Target, a DUF6318 family protein from Micrococcaceae (possibly one domain of it): MAAETPTATGTPPPTPTPSAVYKPADATGPAQNVPVPVLPEVAKTETKEGAEAFAKYWFQLLSYGYETGDTKPLSAVTGPDCTMCERAKQVQEGWHQDGRWLAGGKVTTPAVNTTFAVAADGNYQVAVQVSQEALSYYNPDKSLDSTEPKPADSGNLMLVVFRDGAWYVQTIEPIVG

Starting design, a 63-residue minibinder: MKKIDKEKFLAFLKRLYKRLRKHGFSEEDAFEILKDIIEIFFPGNEDAEEYFEEFVKEVKKER

The site lay on target strands carrying N113, Q125, A127 to Q129, G155 to L159 and E173 to V176, and on a loop running from T114 to N123. The binder met it with its first two helices and the loop after each. All structures and changes in binding were computed, not measured. Each step edited the reference, meaning the best design up to that point.

## Step 1: I33→Y

As a result of I33→Y, much of the predicted affinity was lost. In the reference, I33 on the binder's second helix rested against target Q125. With tyrosine there, the binder could not be placed reliably, so no new contacts could be read. The ring may have been too large for the space.

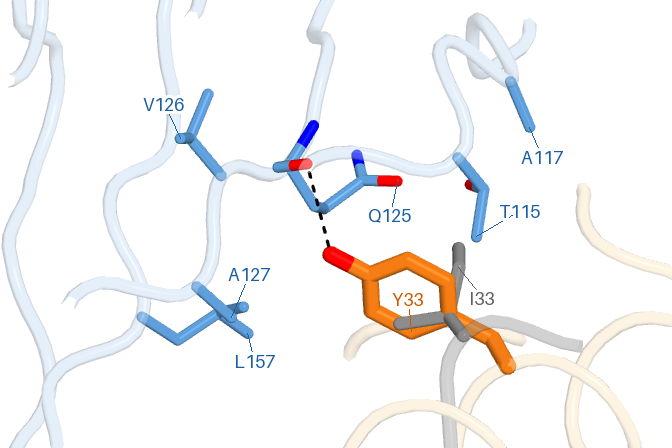
I33→Y near target T115, Q125 and L157, with the old side chain gray, the new one orange and target residues blue. In every panel, a dashed line is a polar contact in that particular model; a bond that most other predictions lack is treated as absent in the text.

## Step 2: F25→L, I37→V, F41→I

The model said that F25→L, I37→V and F41→I together weakened the interface. In the binder's first loop, L25 kept target A117, A119 and Q125 but lost V118. On the second helix, V37 added target L157 to its I175 contact. F41 had covered target A127, V128, Q129, G155, I175 and V176, whereas I41 reached only G155 and I175. Reduced coverage was a plausible cause, though no single edit could be blamed.

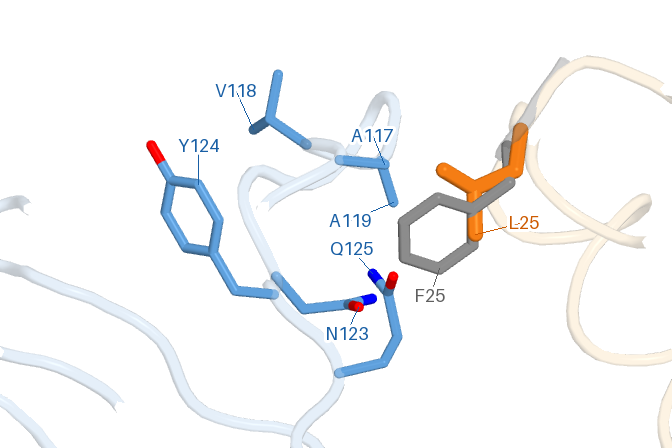
F25→L beside target A117, V118, A119 and Q125.

## Step 3: F12→L, I33→P, F41→Y

With F12→L, I33→P and F41→Y in place, predicted binding was far weaker than for the reference. The binder shifted on the target. L12, on the first helix, still touched target I175, and P33 touched Q125 and L157. Y41 hydrogen-bonded to the target's I175 backbone but left A127 to Q129. Proline lacks a backbone NH and may have disturbed the second helix, although its effect was not isolated.

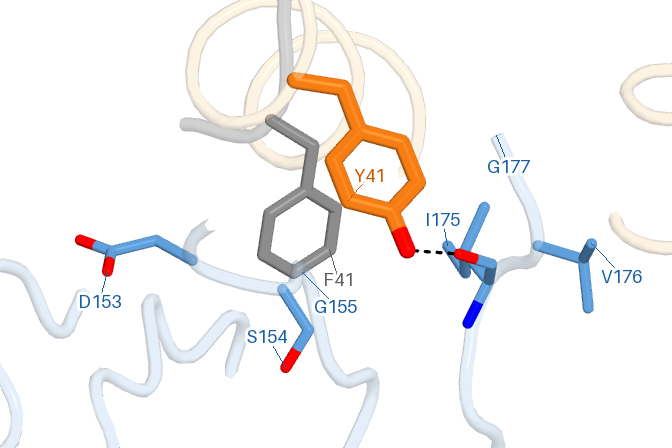
F41→Y near target S154, G155 and I175, with the old binder laid onto the new pose.

## Step 4: I40→S

For I40→S, the computed call was weaker binding. I40, late in the second helix, had lain against target N113, which serine only grazed. Binder F42 also lost target V176, while binder R19 gained a hydrogen bond to the target's P174 backbone. Serine was probably too small to cover this part of the strand.

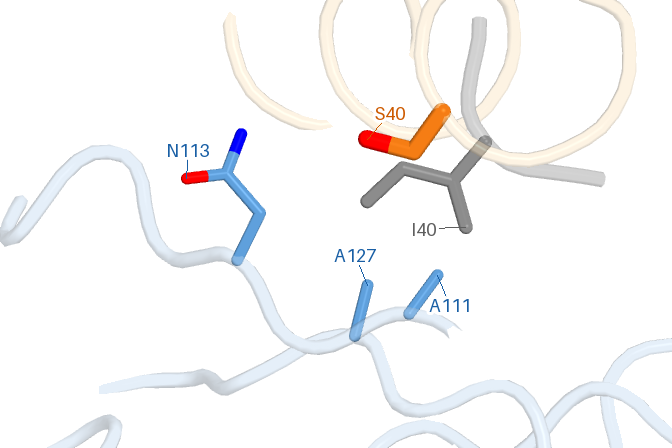
I40→S beside target A111, N113 and A127.

## Step 5: F25→Q

Predicted affinity fell as a result of F25→Q. Glutamine stayed against target A117, A119 and Q125, and formed hydrogen bonds to Q125 and the A117 backbone, but it lost V118. The new bonds apparently did not replace a broad nonpolar ring lying on the alanines and valine of this target loop.

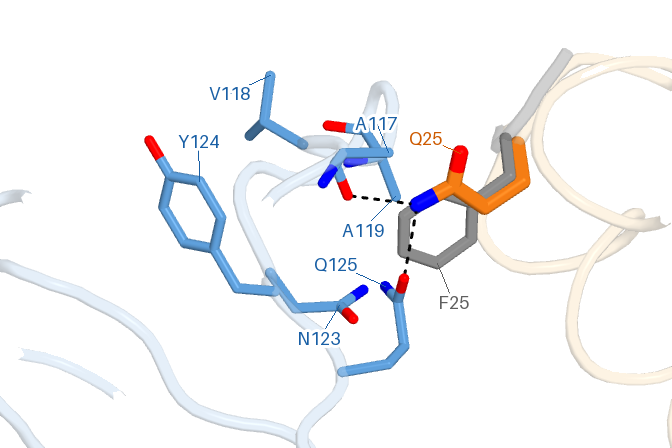
F25→Q beside target A117, V118, A119 and Q125.

## Step 6: I33→L

According to the model, I33→L weakened the interface severely. Isoleucine had touched target Q125, but the leucine variant gave no trustworthy binding arrangement. The two residues are the same size and differ in where they branch, which suggested that shape mattered here as well as bulk. Without a dependable structure, that remained an inference.

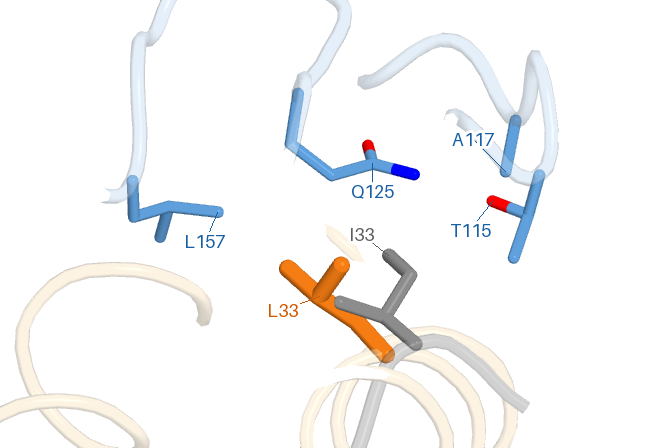
I33→L near target T115, A117, Q125 and L157.

## Step 7: L16→M, F25→V, I33→Q

With L16→M, F25→V and I33→Q, modelled binding was much weaker than for the reference. L16, on the first helix, had only brushed target L157 and I175, while methionine settled against L157 and E173. V25 kept just A119 of the ring's four target partners. Q33 stayed on target Q125 and added a hydrogen bond to it. The loss fitted the earlier results at binder positions 25 and 33, but could not be divided among the edits.

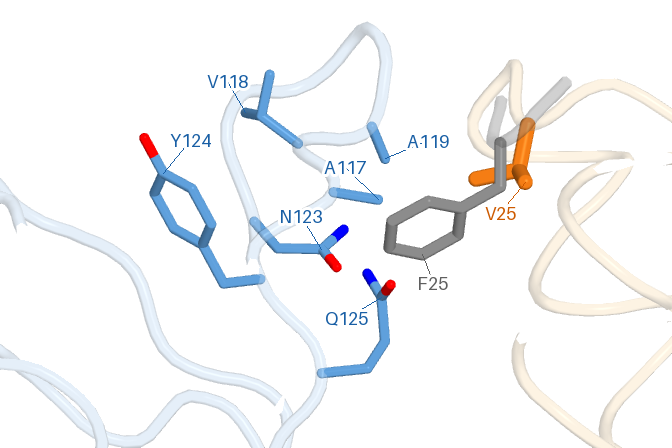
F25→V near target A117, V118, A119 and Q125.

## Step 8: F12→Y

The prediction for F12→Y was weaker binding than for the reference. Tyrosine kept the contact with target I175 and added V176, while binder F42 lost V176. The contacts did not clearly explain the result. One possibility was the cost of putting a hydroxyl beside two nonpolar side chains.

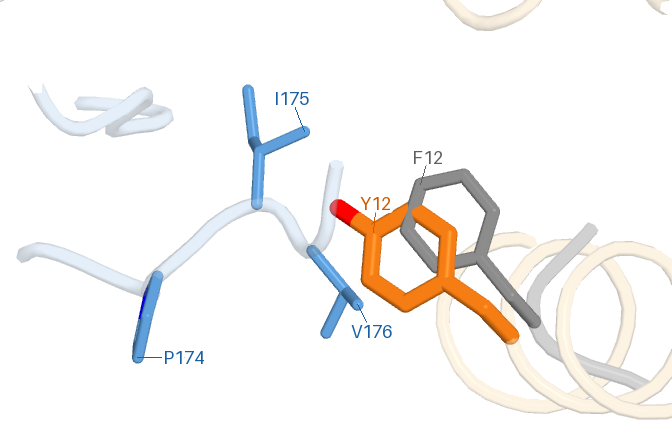
F12→Y beside target P174, I175 and V176.

## Step 9: L16→F, H23→E, E32→D

L16→F, H23→E and E32→D resulted in a large loss of predicted affinity. F16 made fuller contact than leucine, meeting target L157, E173 and I175. E23, at the end of the first helix, kept target L159 and hydrogen-bonded to N123, but binder G24 lost its backbone bond to target A120. D32, like E32, hardly reached target T115. Crowding at position 16 or a new negative charge near target D121 could have contributed.

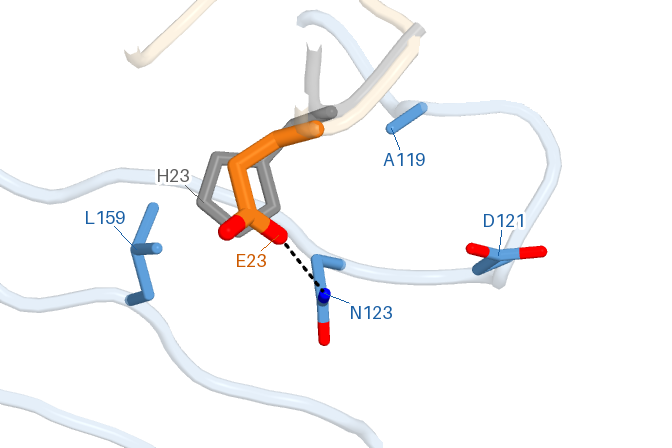
H23→E among target A119, D121, N123 and L159.

## Step 10: D36→M

The model indicated that D36→M strengthened the interface. D36, on the second helix, had touched target N113 and T115 and hydrogen-bonded to N113. Methionine gave up that bond but lay across N113, T114 and T115. Binder H23 also gained contact with target D121, and binder I37 with target L157. A flexible, uncharged chain probably covered this polar patch without the cost of stripping water from a carboxylate. This design became the reference.

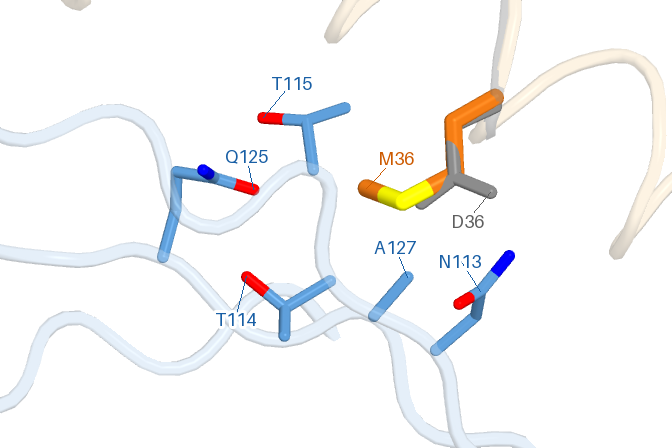
D36→M beside target N113, T114 and T115.

## Step 11: L16→F, F25→H, F42→L

Once L16→F, F25→H and F42→L were in place, predicted binding was far below that of the reference. F16 rested on target L157. H25 kept target A117, V118 and A119 but lost Q125. L42, in the loop after the second helix, had no lasting target contact, and both it and binder F41 lost target V176. Thinner coverage at both ends of the site may have been responsible, though the edits were not separated.

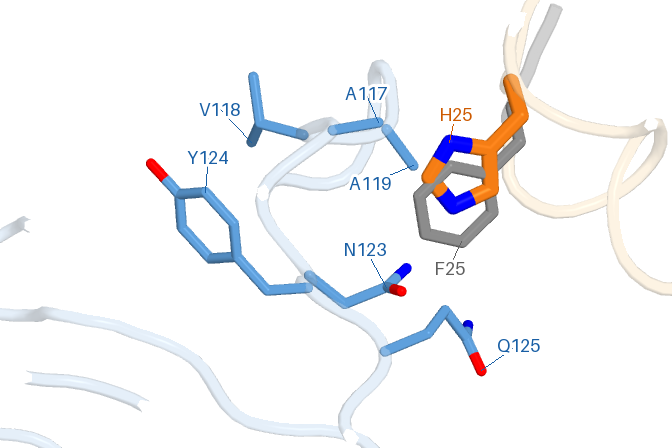
F25→H near target A117, V118, A119 and Q125.

## Step 12: R19→L

For R19→L, the computed call was essentially unchanged binding. R19, on the first helix, had formed a salt bridge with target E173. Leucine still lay against E173 without the charge pairing. The bridge therefore seemed to offer little over simple contact, as is common where water competes for the charges. The edit was not kept at this step.

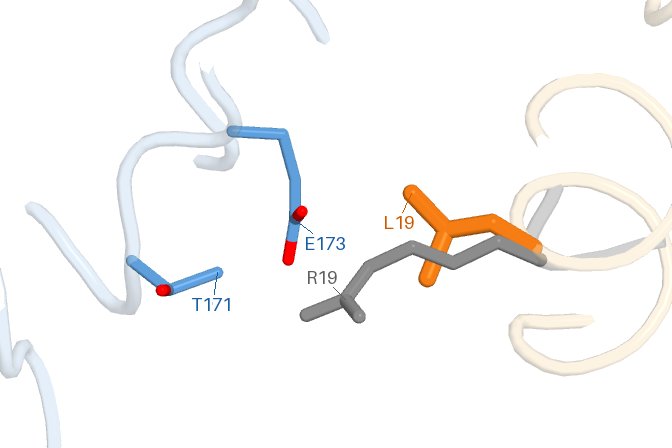
R19→L beside target T171 and E173.

## Step 13: E53→K

Predicted affinity was neither gained nor lost through E53→K. The position lay on the binder's third helix, and neither side chain made a persistent target contact, which probably explained why reversing the charge mattered so little. Binder I37 lost its contact with target L157. The reference stayed the same.

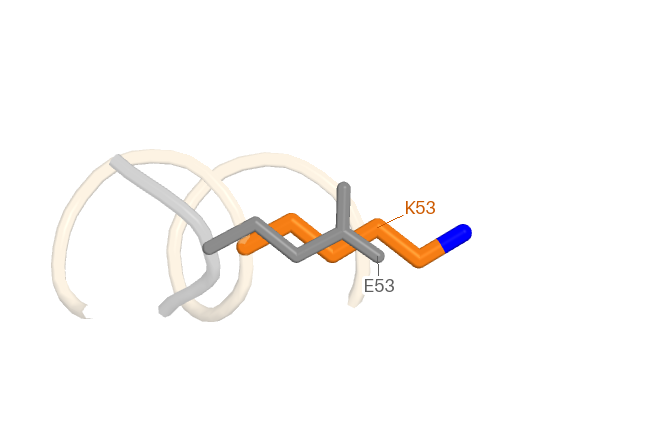
E53→K, with no target residue close enough to be drawn.

## Step 14: F12→Y, L20→G, E32→D

In the model, F12→Y, L20→G and E32→D weakened the interface. Y12 traded target I175 for V176. L20 had skimmed target L157, whereas G20 only skimmed Q125, and D32 stayed at the fringe of target T115. The result agreed with that of F12→Y alone, though glycine could also have loosened the first helix.

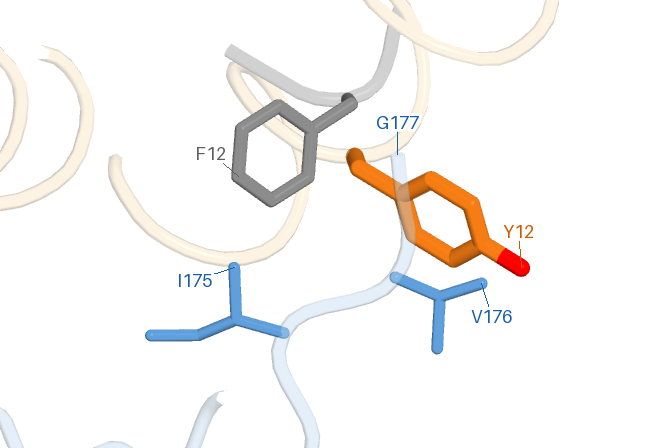
F12→Y near target I175, V176 and G177.

## Step 15: F41→H

With F41→H in place, predicted binding was about the same as for the reference. Histidine kept target V128, Q129, G155 and I175 but lost A127 and V176. Binder F12 picked up target V176 as F42 lost it, and binder L16 and I33 gained target L157. A smaller flat ring seemed sufficient, perhaps helped by these adjustments. The edit was not carried forward.

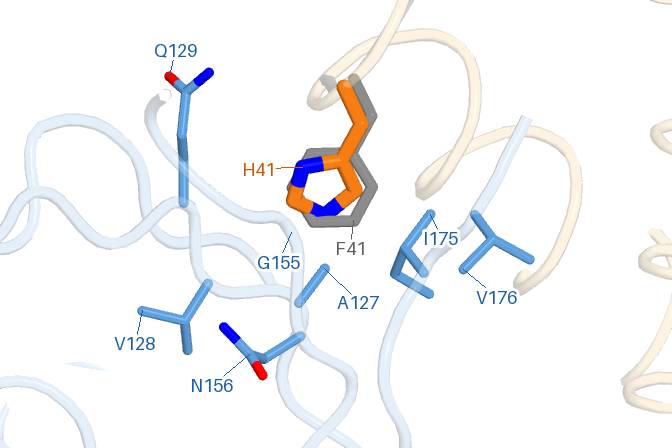
F41→H among target V128, Q129, G155 and I175.

## Step 16: H23→Y

The prediction for H23→Y was little change in binding. In the reference, H23 touched target L159 and D121 and made hydrogen bonds to D121, one of them between backbones. Tyrosine kept L159 but exchanged D121 for contact and a hydrogen bond with target E173. One acidic partner apparently served about as well as the other, and H23 was retained.

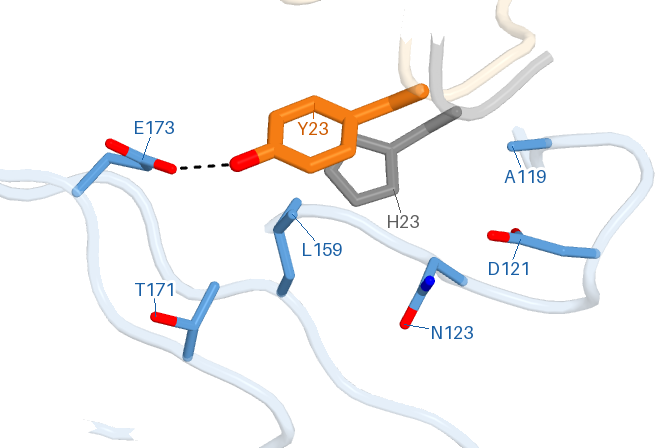
H23→Y among target D121, L159 and E173.

## Step 17: L16→V, R19→L, I40→T

As a result of L16→V, R19→L and I40→T, predicted affinity was gained. V16 sat against target I175, which leucine had only brushed. L19 touched target E173 without a salt bridge. T40 kept target N113 and added A127, perhaps because it retained the branched shape that serine lacked.

Elsewhere, binder R15 hydrogen-bonded to the target's I175 backbone, F12 reached target V176 and M36 reached target A127, while H23 lost target D121. R19→L had been neutral alone, which pointed toward the other two edits or the combination, without singling out either. All three were kept.

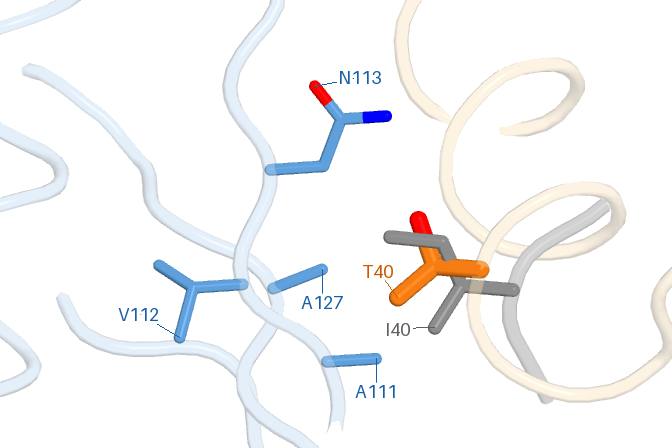
I40→T beside target A111, N113 and A127.

## The final design

The design from step 17 was the best overall: MKKIDKEKFLAFLKRVYKLLRKHGFSEEDAFEILKMIIETFFPGNEDAEEYFEEFVKEVKKER

It carried L16→V, R19→L, D36→M and I40→T. Its predicted binding was far stronger than that of the starting design, and its interface was modelled with confidence.

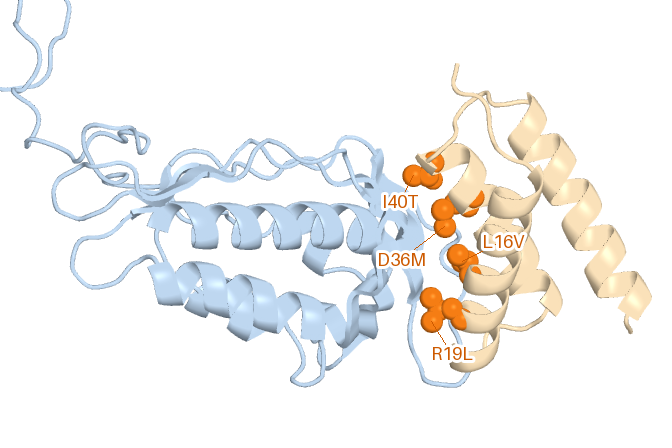
The whole final complex, with the target pale blue, the binder pale orange and the side chains that differ from the start as orange spheres.

## What the predictions favored

The predictions favored largely nonpolar coverage of the target's strands and neighboring loop. On the binder, that meant phenylalanine at 25 against target A117 to A119 and Q125, and isoleucine at 33 against target T115 and Q125. Every design that replaced either had weaker predicted binding, even when the new residue added hydrogen bonds.

Target I175 and V176 drew a nonpolar cluster of binder F12, V16, I37, F41 and F42. Position 41 suited a flat ring spanning target V128, Q129 and G155, either phenylalanine or histidine. Around target N113, methionine at binder position 36 was the only edit to improve predicted binding on its own. Threonine at 40 and valine at 16 were supported only in combination. Binder positions 19 and 23 were more flexible, accepting leucine and tyrosine respectively, and position 53 tolerated a charge reversal.

Beyond changes at 25 and 33, the predictions argued against tyrosine at 12 and serine at 40. Larger residues at 16, and proline or glycine within the helices, also looked unfavorable, but were tried only alongside other edits.